# Designing a minibinder against a DAC domain-containing protein

A proline sits in a surface loop of our target, a DAC domain-containing protein from Lysinibacillus sp. D4A1_S13. Its rigid ring offers a small nonpolar surface, while its backbone carbonyl can accept hydrogen bonds. All structures and binding changes here are computed from models of the interface, and none is measured.

Target sequence: MKNNNHLKLLEGLKKVSPGTILREGIENIVQAKMGSIIVLSDLKKVRKIFNGGFRIDCKLTPSKLYELSKMDGALILNEDGTRIIYANTHLFPNPRISTTETGIMHQTAERVAKQIKVVVLAISKNRNIVTLYLGDLKYDLRDIGLILDEANS

Starting minibinder, 91 residues: PSPEEIRKIIDKIRKIAKKNRKAKSLKDIVDIVKDLKKPIKETEDEVIIELFDDQAKKVKRKIDAGAPFEEIRNFLLDTILWLKDIVENKL

The two are predicted to dock like this:
């Protein structure tokens, strides 16, 4: 892996590492079997590719992330993942941007990440998989929220 | 990282997971935190080193904050699984 892509991936992974507020909120969403798209971006970059939604502009907490994820559409957080800026947004990235995904939610998330080069998280409602997109990079975070019972081994 | 480096790191993570499963006191947790730093000696991969070190610091903060033992043990389990998954995916 090239050093520049390596550092970008590190920054993305640290935002969803155990012990972060964002990770705790994501775990609640996964355990509730809900889906979500979460965009980590400064508002200037993402403003051009979303419409609608409600401006929230609050500090991120796990409970607020969870409750706002019940709405349709995407959550917009600031780049650091410390504030929730918008909820219930409609994302419209450039449809000509190529994608490796088959589902519309994941295609949208991948296109946003490629177009404005930010971290986008897609949470699958039917799987224990959270997918992180960053530019052209894709990483599946498996077993989020699972407690492995190693006492039986 | 090379396949051999990955295998060595995974072996150390598995040993740490076994210690965490059997942990019964904060002293056990402190020993486990020290063990989290051992895998980073098996590689020069900056991502792996930083992720392990960052998580070890979080455990120390929980200890210093007086978090309940079971909260720290569960956090360690979540950490171990997360680190294992990242290393196995060869980042």
């Amino acid at each position: 892996m090239k050093n520049n892509n390596h550092l970008k991936l590190l920054e993305g992974l640290k935002k969803v590492s155990p012990g972060t507020i964002l990770r705790e909120g994501i775990e609640n969403i996964v355990q509730a079997k809900m889906g979500s798209i979460i965009v980590l971006s400064d508002l200037k970059k993402v403003r051009k590719i979303f419409n609608g939604g409600f401006r929230i502009d609050c500090k991120l907490t796990p409970s607020k992330l969870y409750e706002l994820s019940k709405m349709d559409g995407a959550l917009i957080l600031n780049e650091d993942g410390t504030r929730i800026i918008y909820a219930n947004t409609h994302l419209f990235p450039n449809p000509r941007i190529s994608t490796t995904e088959t589902g519309i939610m994941h295609q949208t998330a991948e296109r946003v990440a490629k177009q404005i080069k930010v971290v986008v998280l897609a949470i699958s409602k039917n799987r224990n998989i959270v997918t992180l997109y960053l530019g052209d990079l894709k990483y599946d975070l498996r077993d989020i929220g699972l407690i492995l019972d190693e006492a039986n081994s | 990282p090379s396949p051999e480096e990955i295998r060595k790191i995974i072996d150390k993570i598995r040993k740490i997971a076994k210690k965490n499963r059997k942990a019964k006191s904060l002293k056990d947790i402190v020993d486990i935190v020290k063990d989290l730093k051992k895998p980073i000696k098996e590689t020069e991969d900056e991502v792996i080193i930083e992720l392990f070190d960052d998580q070890a610091k979080k455990v120390k903060r929980k200890i210093d904050a007086g978090a309940p033992f079971e909260e720290i043990r569960n956090f360690l389990l979540d950490t171990i699984l997360w680190l294992k998954d990242i290393v196995e995916n060869k980042l």

The proline is target P18, flanked by S17 and G19. Binder helix 3 lies along target L10, L13 and K14 and reaches this loop, while helix 4 runs from the loop to a target strand carrying Y139. Each mutant is compared with the baseline, the best design so far.

## L81->F

Carrying L81->F, the complex is predicted to be about as stable as the baseline. On binder helix 4, the leucine only grazes target L146, whereas the larger ring rests against target I147 and E150. The new packing brings no evident benefit, and L81 stays.

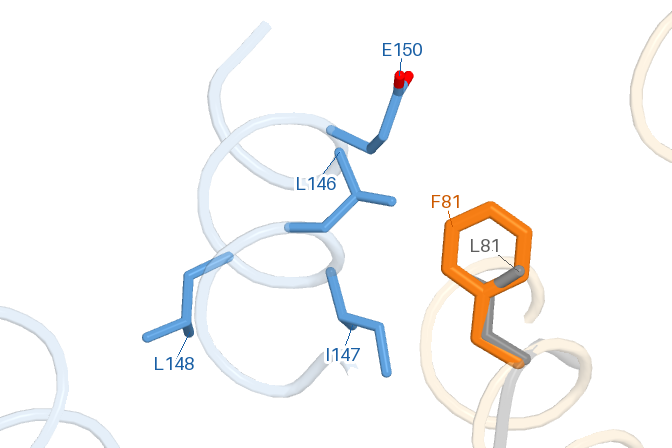
L81->F near target L146, I147, L148 and E150, with the old side chain gray, the new one orange and target residues blue. Here and below, any dashes link polar atoms that lie close in one sampled model; the text follows the consensus of the predictions, so the two can differ.

## E50->Q

Introduced into the baseline, E50->Q produces a predicted loss in binding. The glutamate, on helix 3, lies against target L10 and forms a salt bridge with target K14. Glutamine is similar in size but neutral, and it keeps only a faint contact with K14. The charge probably matters, and E50 stays.

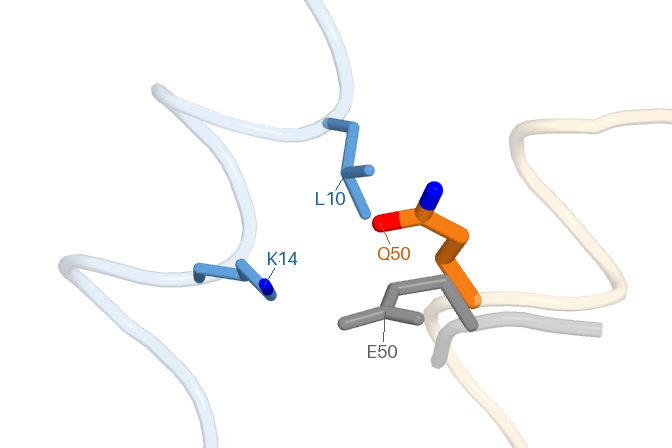
E50->Q beside target L10 and K14.

## I86->V

In the presence of I86->V, modelled binding appears unaffected. Both side chains pack from helix 4 against target L13. A backbone hydrogen bond to target Y139 disappears, perhaps offset by new contacts from binder E50 to target K14 and from binder Q55 to target S17. The baseline stands.

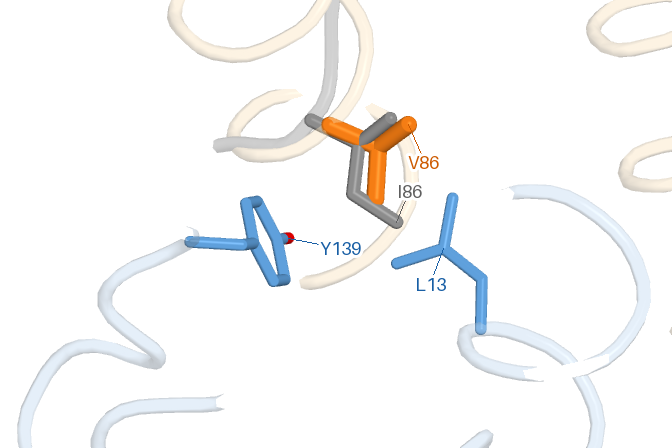
I86->V with target L13 and Y139.

## D45->N

The D45->N mutant is expected to keep the binding strength of the baseline. This binder loop residue hardly reaches target H6, and asparagine finds no lasting partner, so the charge seems to matter little. The change is not kept.

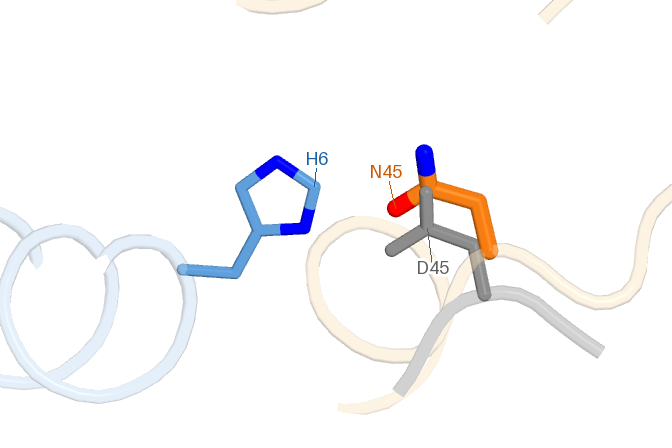
D45->N near target H6.

## D78->Q

With D78->Q, predicted binding improves. The aspartate on helix 4 forms a salt bridge with target R23, but also sits close to the negative charge of target E27. Glutamine gives up the bridge, avoids the repulsion and adds target I147 to the existing packing on P18. Binder L81 and K90 also settle against target L146 and L9, respectively.

A longer, neutral side chain plausibly suits this patch of mixed charge better. This mutant becomes the baseline.

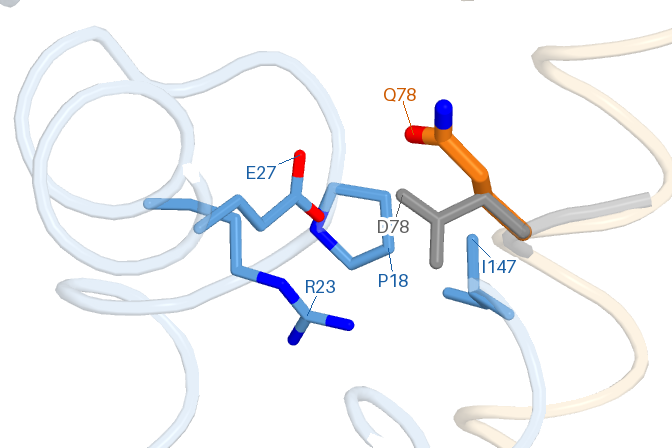
D78->Q among target P18, R23, E27 and I147.

## K84->I

The complex carrying K84->I appears as stable as the baseline in the model. The lysine on helix 4 just brushes target L146, and isoleucine makes no persistent contact. Some packing shifts elsewhere, but a hydrophobic side chain with no partner seems to offer nothing. K84 stays.

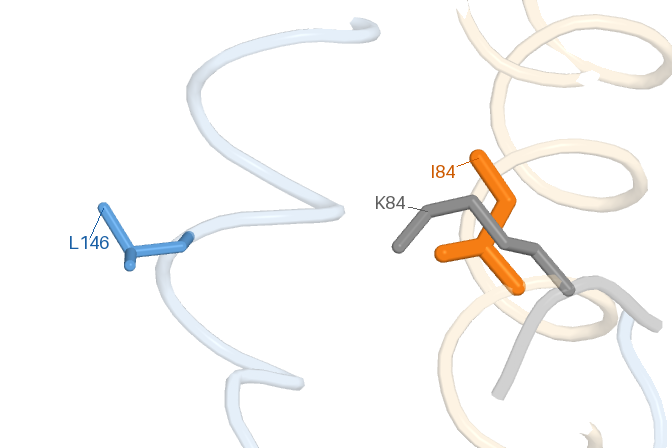
K84->I near target L146.

## Q55->L

Placed in the baseline, Q55->L produces a large loss in predicted binding. From helix 3, the glutamine hydrogen-bonds to the backbone of target P18. Leucine cannot do so and makes no stable contact instead. More distant contacts go too, including the salt bridge from binder R21 to target E150. Q55 is retained.

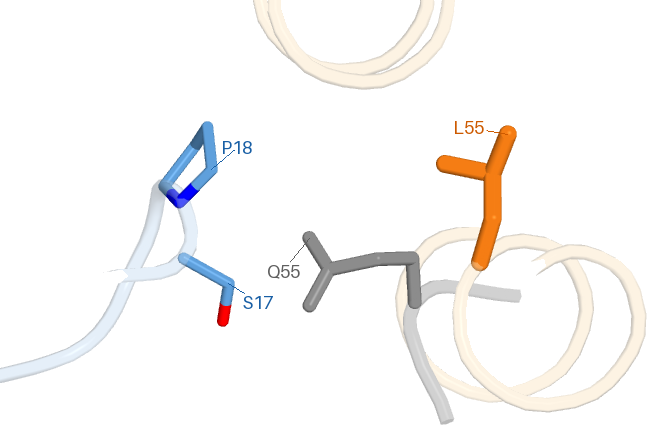
Q55->L beside target S17 and P18.

## Q55->M

In the presence of Q55->M, computed binding appears greatly diminished. Methionine is flexible and close to glutamine in length, yet it only skims target S17 and P18. Binder K58 also loses its hydrogen bond to the P18 backbone. Both replacements lack the amide, which suggests that this position needs a hydrogen-bond donor. Q55 again stays.

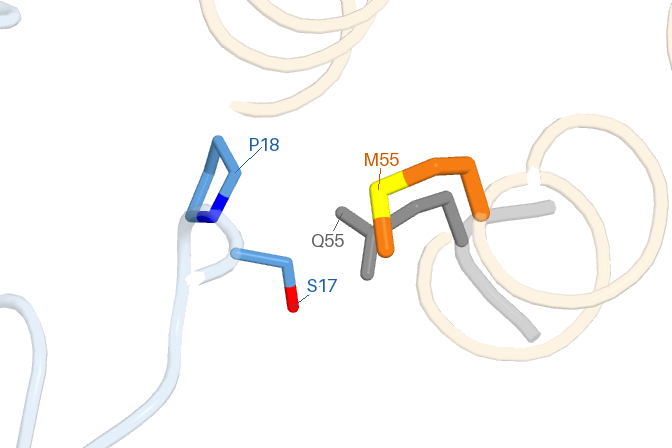
Q55->M beside target S17 and P18.

## E50->Y + L77->V + W82->F + I86->V

The interaction made by the E50->Y + L77->V + W82->F + I86->V mutant is predicted to gain strength over the baseline. Binder Y50 trades the salt bridge for packing against target L10 and K14. On helix 4, V77 still meets target E150. F82 keeps the tryptophan's contacts with target S17, P18 and D143 but lets go of L13, and V86 retains only a light touch on target Y139.

The contacts do not explain the gain, and this mutant cannot tell us which change is responsible. All four enter the new baseline.

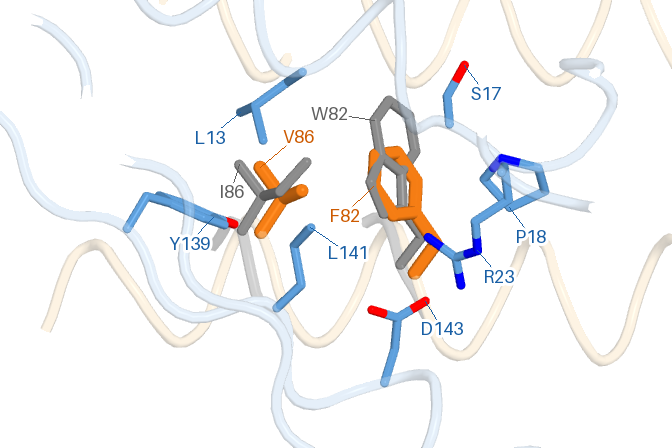
W82->F and I86->V with target L13, S17, P18, R23, Y139, L141 and D143.

## F82->L

With F82->L, predicted binding weakens sharply, and the model cannot place the binder reliably. The phenylalanine lies against target S17, P18 and D143. Tryptophan also occupied this spot, so a broad, flat ring may provide support that leucine cannot, although there are no trustworthy new contacts to confirm it. F82 stays.

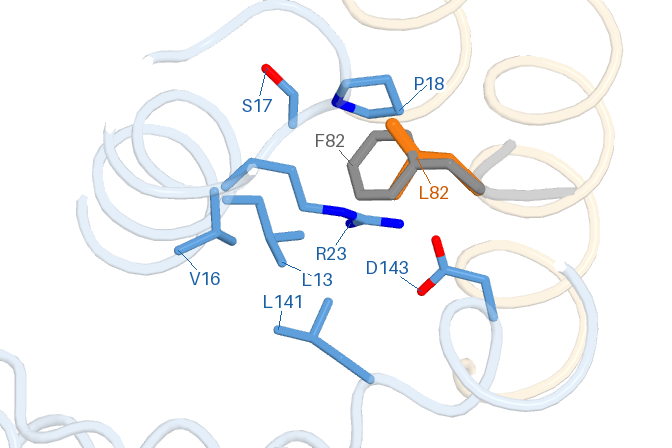
F82->L laid onto the earlier design's pose, with target L13, V16, S17, P18, R23, L141 and D143.

## E46->K + F75->L + Q78->V + F82->Y

Carrying E46->K + F75->L + Q78->V + F82->Y, the complex is predicted to be far less stable than the baseline, and its arrangement is uncertain. Binder E46 is peripheral, but F75, Q78 and F82 all pack on target P18 in the baseline. Remodelling them together may undo the fit around the proline. No single change can be blamed, and none is kept.

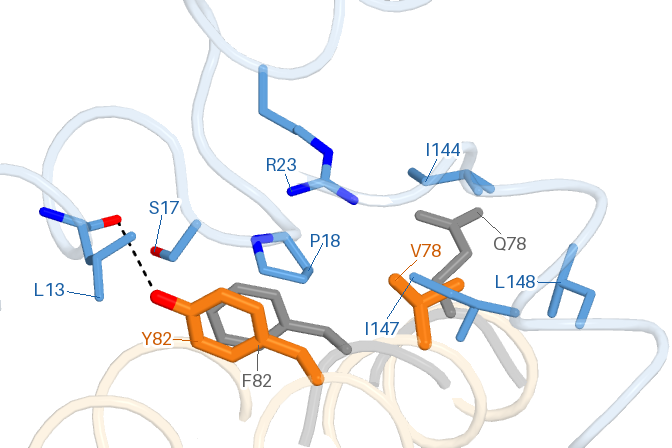
F82->Y and Q78->V with target L13, S17, P18, R23, I144, I147 and L148.

## P3->K + Y50->E + Q78->D + V86->L

Introduced together, P3->K + Y50->E + Q78->D + V86->L produce a loss in computed binding. Binder position 3 stays clear of the target, E50 meets target L10 without bridging to K14, and L86 packs on target Y139. Binder D78 regains the salt bridge to target R23, along with the unfavorable closeness to E27. The earlier comparison at position 78 makes the aspartate a likely contributor. The baseline stands.

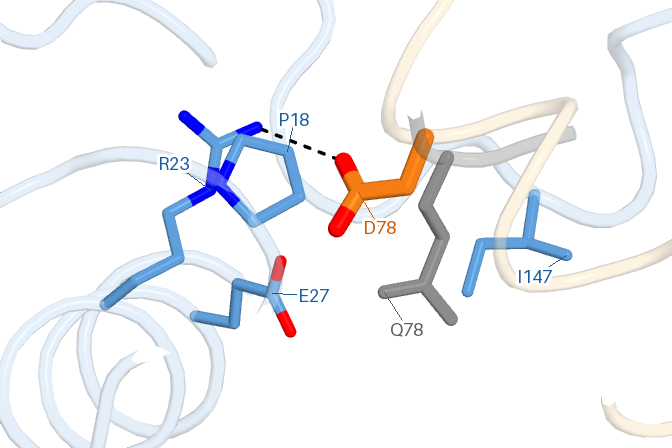
Q78->D among target P18, R23, E27 and I147.

## Y50->D + F75->V + V77->N + N89->V

In the presence of Y50->D + F75->V + V77->N + N89->V, modelled binding appears much diminished. Binder D50 bridges to target K14 but also approaches the like-charged E11. The small V75 scarcely reaches target P18 and G19, and V89 loses the asparagine's packing on target Y139. Binder N77 gains a hydrogen bond to target E150, while K58 leaves the P18 backbone for other partners. The damage may have several sources, and the set is discarded.

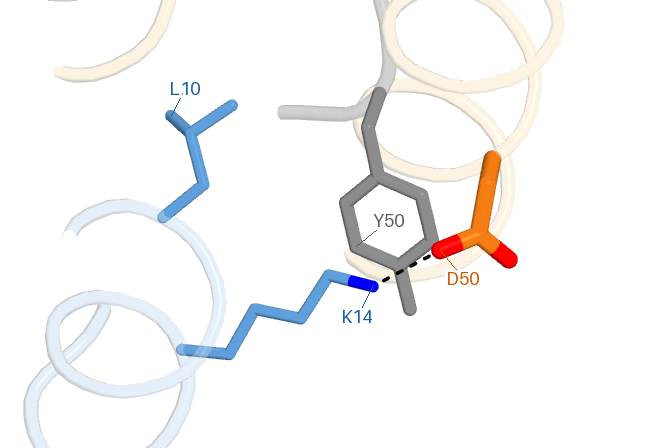
Y50->D beside target L10 and K14.

## Y50->E

The Y50->E mutant gains predicted binding strength over the baseline. Glutamate keeps the packing on target L10 and restores the salt bridge to K14, while binder N74 and V77 pick up target I147 and L148, respectively. As in the glutamine comparison, the charged residue is favored. This suggests that the earlier gain with Y50 came from its accompanying changes. E50 enters the baseline.

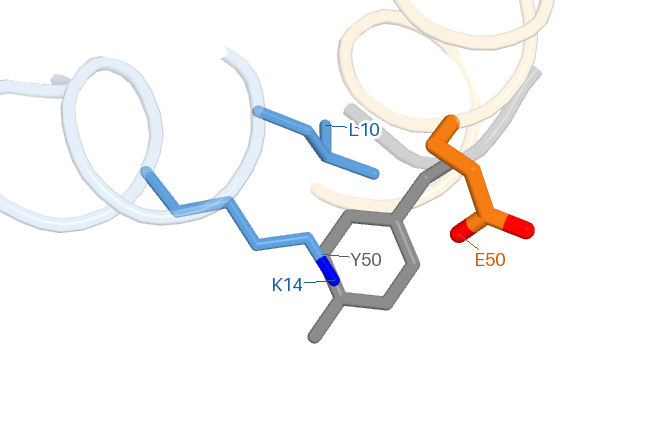
Y50->E beside target L10 and K14.

## F75->Y

With F75->Y, binding is expected to weaken greatly. The phenylalanine on helix 4 covers target P18 and G19. Tyrosine still packs on P18 and hydrogen-bonds to its backbone, but binder Q55 and K58 lose their own bonds to that backbone, and the E50 salt bridge disappears. The hydroxyl may compete for the proline's carbonyl, displacing better partners. F75 stays.

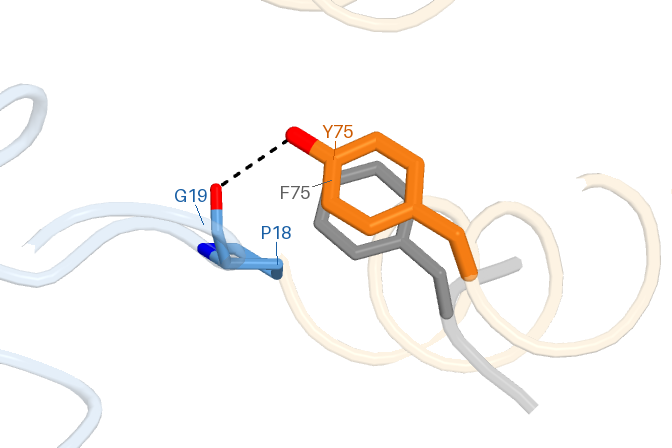
F75->Y beside target P18 and G19.

## What this target asks of a binder

The best design carries L77->V + D78->Q + W82->F + I86->V, with the original E50 restored. Its interface is modelled with confidence, and its predicted binding is far better than that of the starting design.

Final sequence: PSPEEIRKIIDKIRKIAKKNRKAKSLKDIVDIVKDLKKPIKETEDEVIIELFDDQAKKVKRKIDAGAPFEEIRNFLVQTILFLKDVVENKL

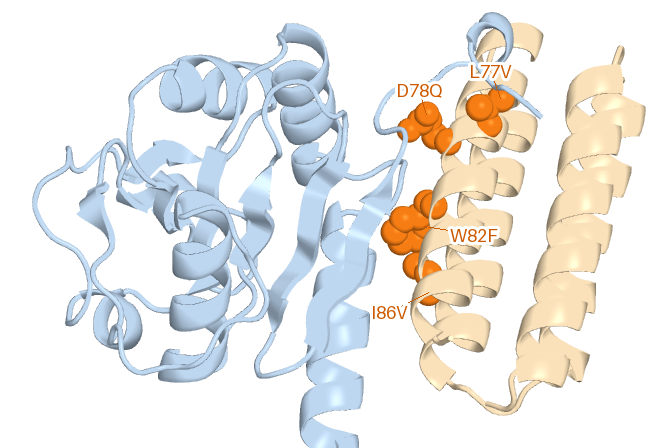
The whole final complex, with the target pale blue, the binder pale orange and side chains that differ from the start as orange spheres.

The predictions favor a binder built around target P18. Binder Q55 and K58 donate hydrogen bonds to its backbone and also bond to target S17, while F75 and F82 pack against the proline. F82 also reaches target L13, V16 and L141. Neutral Q78 hydrogen-bonds to target R23 and to the backbone of G145 and L146.

Farther out, the model favors glutamate at binder position 50, paired with target K14. Nonpolar L51 and V86 cover target L13, and binder D85 and N89 bond to the backbone of the strand beyond target Y139. Binder positions 45, 81 and 84 tolerate the changes tried, without benefit.

The predictions argue against a nonpolar residue at binder position 55, a hydroxyl on the ring at 75, leucine at 82, aspartate at 78, and removing the charge at 50.